# A nanobody against a Fis family transcriptional regulator

Target, from Paraburkholderia caballeronis: MSRKTRERRPGPARPPRTQGKSLLLPMAQSLAMQVSIDNHLTLEVLRRGAAESFHLASLRQATYFAMLLNAAGYGDARPGLFRETDDAITRCHASSEQTGIWRIDDDAFDLLCEVLTLHDRQLATVPMYGLMDATRKLQKAAQK

Starting nanobody: EVQLVESGGGLVQAGGSLRLSCVASGIPLGRTLMAWYRQPPGNERDWVATITSYGTLYADSVKGRFTVSRDNAKNTLYLQMNSLEPEDTATYYCWDYANGIWGQGTLVTVSS

The predicted pose of the binder on its target:
């Protein structure tokens, strides 16, 4: 029986059947909303210059998550969005290290708003197996 | 400033249980991907378990036996290890993805 749950993508696919159906559904709406609220509050704290370095790091994590989900077919990001956003985060990180004030500029804010808007849609629609697969890819990339 | 400190390691008989803790300071644990790794003596560091806001993942070798959890009020990550085997002998580390920070490790020895 299945379960496994966890399937790679062969040719034309249908969802796994049987009792593994919780992996076929998106995360709970309340959890998706909590993740969204945390991300957007982080963005606001950075805009105000009231942040610490881990706030910017968490938005870089969210950006890579959104990028991996988009590459897996979940989303409609315009070309260049993730690279432009990552470049903007890198610029703001360097600037914040020099000043000691963790802040993003207006261009980075607009790019991150675009990414988080996409990511909110992903969290509402991506099945759990897709989120778990993207998590494995994110973690593997960090291991060198 | 940012630190992860593991504890709870020790000597345990095969089939026994142990609970590891990882206390964070300088960062809130509830916002980021956190993981447990282990390094068996003389070997490379191996992934054990991951916790995110979205769920948990486990290495095949520990699935069903180990449970990762976190208590945001105590800013602490846990690893509950049941049905321990000698192959589980290793130094266990917690890891924070967003900041790239490792703890110092806690040694677990499982005797046959």
């Amino acid at each position: 029986m299945s379960r496994k749950t966890r399937e790679r993508r062969p040719g034309p696919a249908r969802p796994p059947r049987t009792q593994g159906k919780s992996l076929l559904l998106p995360m709970a709406q309340s959890l998706a909303m909590q993740v969204s609220i945390d991300n957007h509050l982080t963005l606001e704290v950075l805009r105000r210059g009231a942040a610490e370095s881990f706030h910017l790091a968490s938005l870089r994590q969210a950006t890579y998550f959104a990028m991996l989900l988009n590459a897996a077919g979940y989303g409609d990001a315009r070309p260049g969005l993730f690279r432009e956003t990552d470049d903007a985060i890198t610029r703001c990180h360097a600037s914040s290290e020099q000043t000691g004030i963790w802040r993003i500029d207006d261009d980075a804010f607009d790019l991150l708003c675009e990414v988080l808007t996409l990511h909110d849609r992903q969290l509402a629609t991506v099945p759990m197996y897709g989120l778990m697969d993207a998590t494995r890819k994110l973690q593997k990339a960090a291991q060198k | 400033e940012v630190q992860l400190v593991e504890s709870g390691g020790g000597l345990v008989q095969a089939g026994g249980s142990l609970r590891l803790s990882c206390v964070a300071s300088g960062i809130p644990l509830g916002r980021t991907l956190m993981a447990w790794y282990r390094q068996p003596p003389g070997n490379e560091r191996d992934w054990v378990a991951t916790i995110t806001s979205y769920g948990t993942l486990y290495a095949d070798s520990v699935k069903g036996r180990f449970t990762v959890s976190r208590d945001n009020a105590k800013n602490t990550l846990y690893l509950q290890m049941n049905s321990l085997e000698p192959e589980d002998t290793a130094t266990y580390y917690c890891w924070d993805y967003a900041n790239g920070i490792w703890g110092q490790g806690t040694l677990v020895t499982v005797s046959s």

The site is mostly helical. The binder's CDR1 and CDR3 loops lie near target F54 and Q61, CDR2 meets a largely hydrophobic patch around M27, F65 and M132, and the framework reaches Q139 and Q143. Numbering is sequential along each chain, and all mutations are in the binder. Every structure and change in binding described here is computed, not measured.

Each candidate is built on the working design, the best so far, and compared with it.

## CDR1 and CDR3 around target F54 and Q61

What happens when I27F and L33Y in CDR1 accompany N99S in CDR3?

Prediction: The candidate is far less likely to bind, by the model, and has no reliable pose. Binder I27 originally rests on target F54, while L33 and N99 only graze the target. The new rings may crowd the interface, but no mutation is isolated.

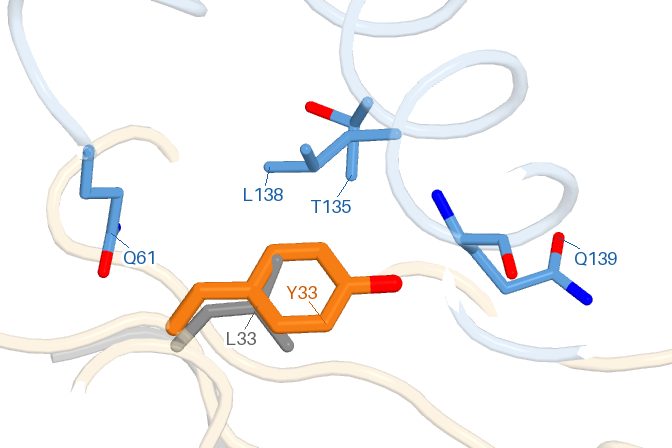
L33Y near target Q61, T135, L138 and Q139, with the old side chain gray, the new one orange and target residues blue. The close-ups each come from a single predicted structure, whose polar contacts are dashed; the text counts only contacts that most of the models share.

How does the combination of M34L, Y97F and A98L fare?

Prediction: A much weaker binder is expected, with no dependable placement. Binder M34 has no lasting contact, but in CDR3, Y97 lies against target Q61, L138 and A142, and A98 against A57. Removing the hydroxyl or enlarging the alanine could spoil that fit.

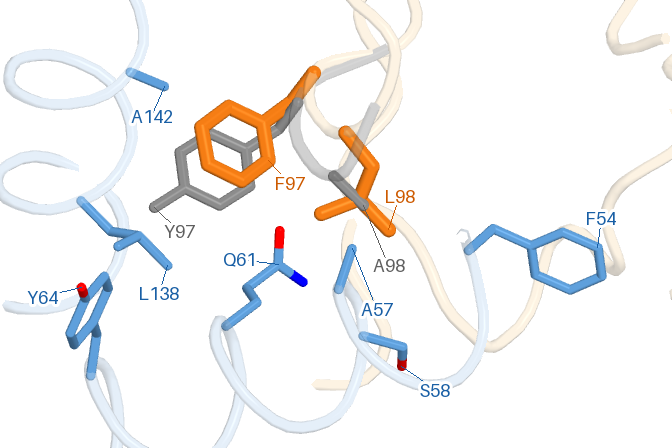
Y97F and A98L beside target A57, Q61, L138 and A142.

What does N99Q do alone?

Prediction: It is expected to give a stronger binder, and it enters the working design. Binder N99 only brushes target F54 and A57, whereas Q99 packs against F54. The extra methylene probably brings the side chain within reach of the ring.

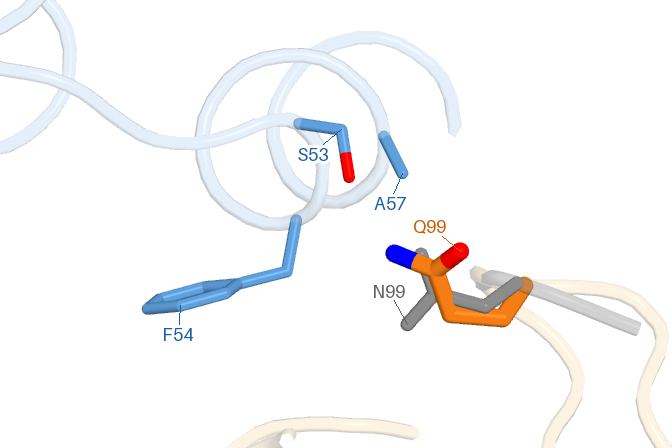
N99Q near target S53, F54 and A57.

## CDR2 and CDR3 along the helices

What follows from P28V, Y54D and Y97S?

Prediction: Binding is far less likely, by the model, and no convincing pose emerges. In the working design, binder Y54 in CDR2 now nestles among target M27, F65, M128 and L131 and hydrogen-bonds to T135. Aspartate would be costly to bury there, although replacing Y97, or P28 against target F54, may also matter.

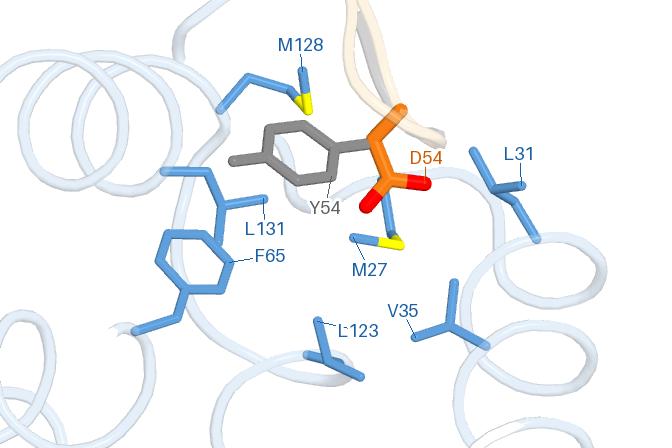
Y54D overlaid on the working design's pose, near target M27, F65, M128 and L131.

What about Y54T with Y97W and A98L?

Prediction: This candidate is expected to be a far weaker binder, and its position is uncertain. Threonine probably cannot span the patch that binder Y54 covers, while the larger CDR3 residues may crowd target Q61 and A57.

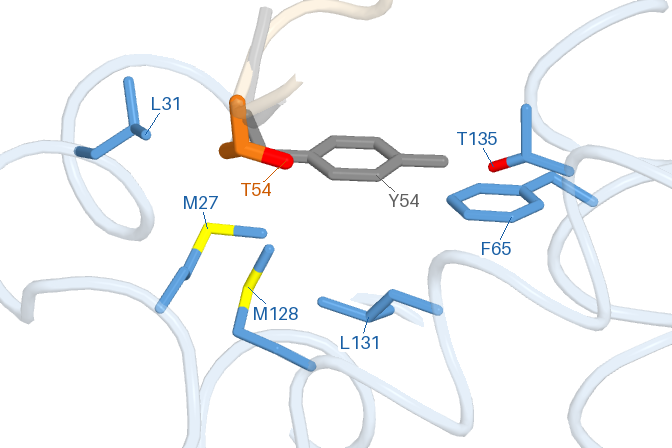
Y54T overlaid on the working design's pose, near target M27, F65, L131 and T135.

How do Y54K, Y97G and A98P affect the design?

Prediction: By the model, they leave it much less likely to bind, without a settled pose. Lysine brings charge to the hydrophobic patch, glycine removes the ring lying on target L138 and A142, and proline constrains CDR3. Any of these could be responsible.

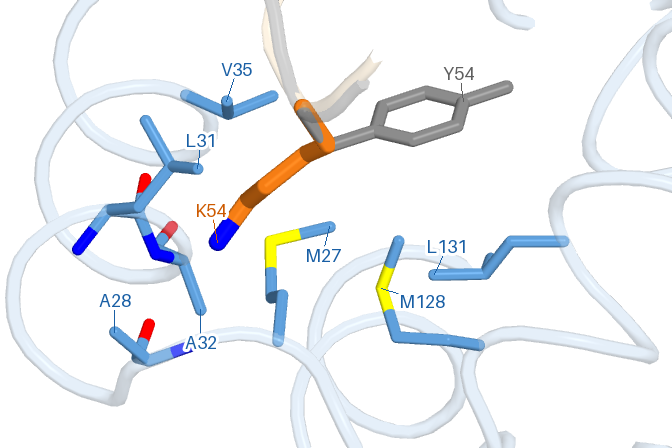
Y54K overlaid on the working design's pose, near target M27, L31, M128 and L131.

Where do Y54R, L57Q and W95Y lead?

Prediction: The expected result is a much weaker binder with no reliable placement. Before mutation, binder L57 sits on target M132 and T135, and W95 on Q139 and A142. Making CDR2 more polar while shrinking the CDR3 ring plausibly undermines packing in both places.

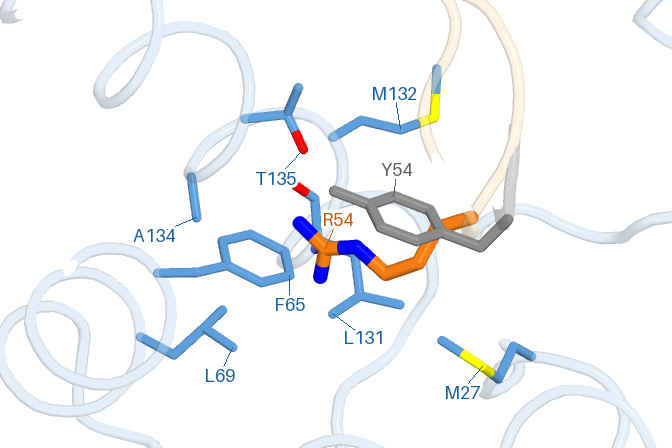
Y54R overlaid on the working design's pose, near target M27, F65, L131 and T135.

## CDR1 and the neighbouring loops

What is the effect of P28T, G30K and A98T?

Prediction: The candidate is more likely to bind, by the model, and becomes the working design. Binder T28 keeps proline's contact with target F54, K30 makes no lasting contact, and T98 touches A57 more lightly than alanine does. These local changes do not explain the gain.

The pose also shifts. Binder R31 gains a backbone hydrogen bond to target Q61, and Y54 packs on V35 and hydrogen-bonds to H119. Meanwhile, binder I27, T32 and W47 lose contacts with target F54, Q61 and Q139, respectively. The repositioning may help, but no single mutation can take the credit.

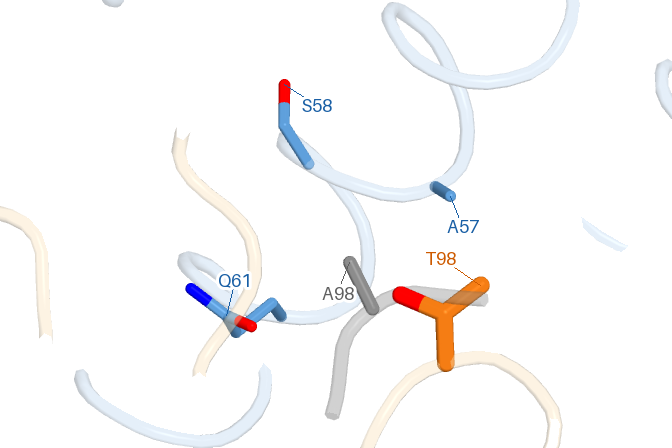
A98T beside target A57, S58 and Q61.

How does the design respond to R31T, L57T and Y97F?

Prediction: It is expected to be a far weaker binder and has no dependable pose. Binder R31 lies along target D38 and hydrogen-bonds to N39, while L57 covers M132 and T135. Threonines may be too short for these roles, and the contribution of Y97F remains unknown.

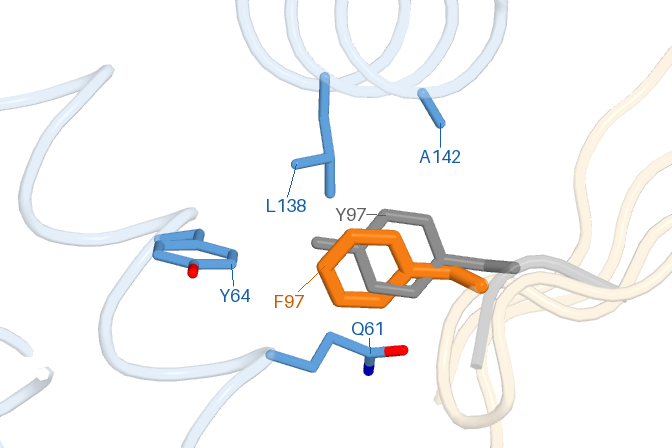
Y97F among target Q61, Y64, L138 and A142.

What comes of R31Q, S53T and T98I?

Prediction: The model makes this candidate far less likely to bind. Binder Q31 keeps arginine's contacts and adds a hydrogen bond to target T42, T53 remains loosely engaged, and I98 packs on A57 and S58. However, the pose shifts, and binder T50, Y54 and W102 lose packing on target Q139, L131 and Q143, respectively. Those losses may outweigh the gains, though they hardly explain so large a drop.

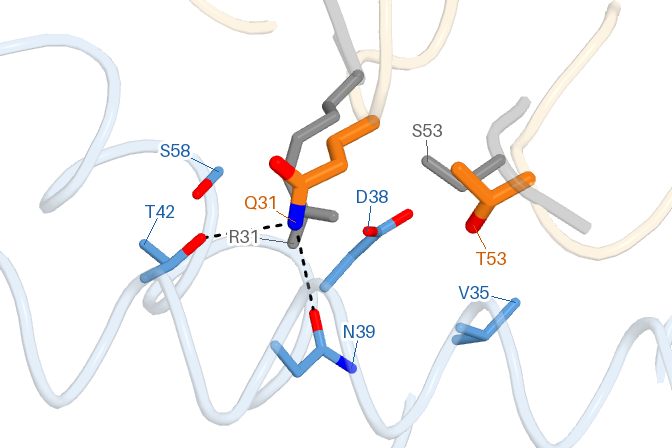
R31Q and S53T near target V35, D38, N39 and T42.

What if T28S, L33F and Y54W are combined?

Prediction: A much weaker binder is expected, with no convincing pose. Binder L33 lies against target Q139, its backbone hydrogen-bonded to Q61, and Y54 is already closely surrounded. Larger rings may not fit, and serine offers target F54 less surface than threonine does.

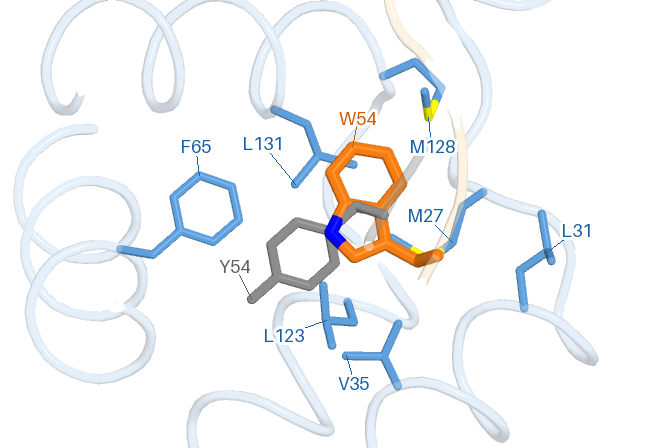
Y54W among target M27, V35, F65, L123 and L131.

How do R31Y, S53V and L57W perform together?

Prediction: They are expected to make a stronger binder, and all are carried into the working design. Binder Y31 gives up the hydrogen bond to target N39 but keeps the D38 and Q61 contacts and adds packing on F54 and S58. V53 settles on target V35, which serine only grazes. W57 extends leucine's coverage of target M132 and T135 to M128 and L131.

Elsewhere, binder L33 gains packing on target F65 and T135, and T50 on T135. Broader nonpolar contact probably explains the improvement, though the mutations' shares cannot be separated.

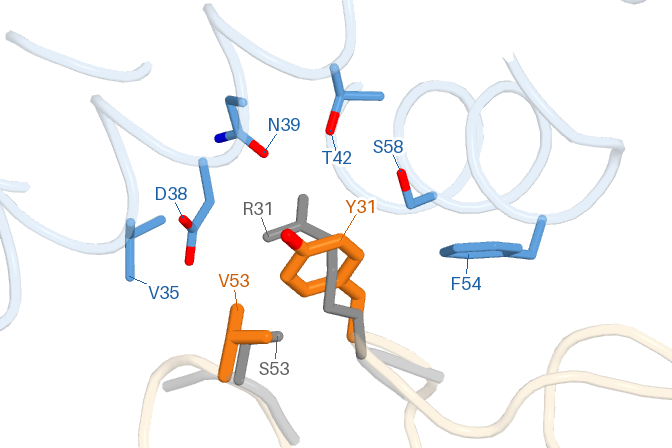
R31Y and S53V near target V35, D38, F54 and S58.

## CDR2 and the pocket around target H119

What do L33I, Y54N and G55S produce?

Prediction: The candidate is much less likely to bind, by the model, and cannot be placed reliably. Binder Y54 now packs among target M27, V35, F65, H119, L123 and L131, a pocket asparagine probably underfills. Isoleucine may also disturb binder L33's packing, and serine restricts the backbone at G55, which has no lasting target contact.

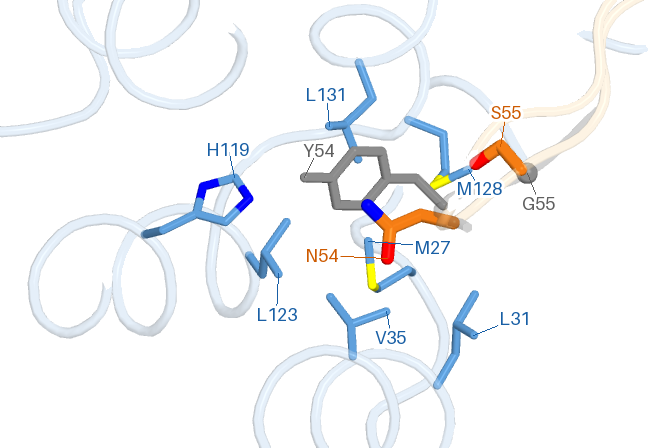
Y54N and G55S overlaid on the working design's pose, near target M27, V35, H119 and L123.

What does Y54F do by itself?

Prediction: It is expected to yield a weaker binder and is not kept. The ring still packs on target M27, F65, L123 and L131, but the H119 hydrogen bond goes, along with packing on H119 and V35. Binder L33, W47 and T50 also lose contacts, while T98 gains packing on target A57. The hydroxyl appears to help seat the loop.

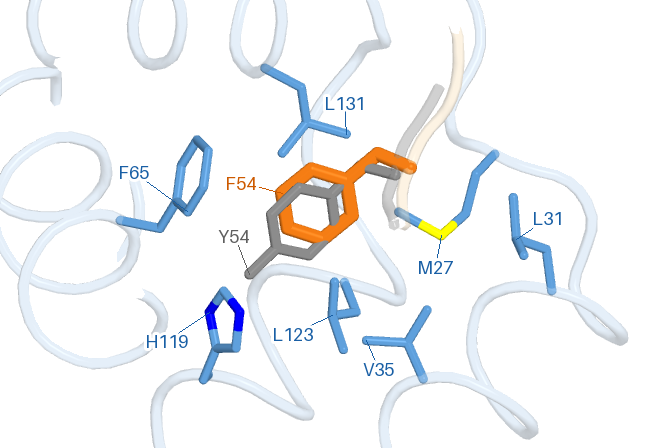
Y54F among target M27, F65, H119, L123 and L131.

And Y54N by itself?

Prediction: By the model, binding is far less likely, and no dependable pose remains. Asparagine can form hydrogen bonds but lacks tyrosine's reach and broad face. The milder loss with phenylalanine suggests that the ring supplies much of this position's value.

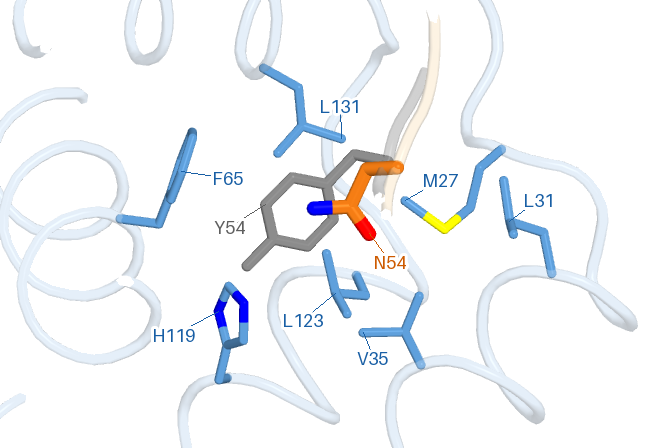
Y54N overlaid on the working design's pose, near target M27, F65, H119 and L131.

What results from L33F, Y54L and T98P?

Prediction: This candidate is expected to be a far weaker binder, with no settled pose. Leucine suits a hydrophobic pocket but cannot hydrogen-bond to target H119. Phenylalanine may crowd target F65 and T135, and proline may distort CDR3 near A57, so the cause is unresolved.

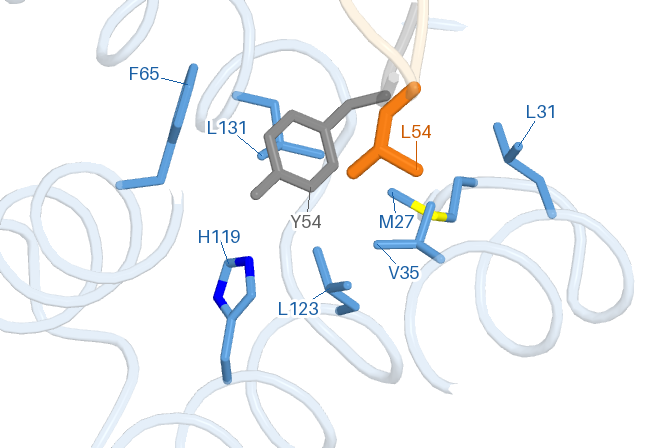
Y54L overlaid on the working design's pose, near target M27, F65, H119 and L131.

## What the target wants

The best design carries P28T, G30K, R31Y, S53V, L57W, A98T and N99Q. It is expected to be a far stronger binder than the starting nanobody, and its interface is predicted with confidence.

Final sequence: EVQLVESGGGLVQAGGSLRLSCVASGITLKYTLMAWYRQPPGNERDWVATITVYGTWYADSVKGRFTVSRDNAKNTLYLQMNSLEPEDTATYYCWDYTQGIWGQGTLVTVSS

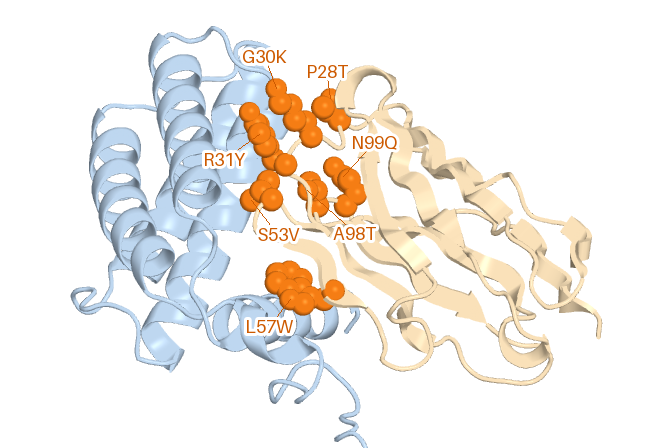
The final complex, with the target pale blue, the binder pale orange and the side chains that differ from the start as orange spheres.

The predictions most clearly favor tyrosine at binder position 54, its ring in the hydrophobic pocket and its hydroxyl reaching target H119. As a group, they also favor binder Y31 across target D38, F54 and S58, V53 against V35, and W57 over M128, L131, M132 and T135. Glutamine is preferred to asparagine at binder position 99, although its F54 contact does not persist in the final design.

The favored design keeps binder L33 against target F65, T135 and Q139, with W95 and Y97 around A142. Binder Y37 and T50 supply hydrogen bonds to target Q139, and Y37 also to Q143.

The predictions argue against removing the ring or hydroxyl of binder Y54. They also discourage replacing binder L33 or Y97, or putting leucine, isoleucine or proline at position 98, though these changes appear only alongside other mutations.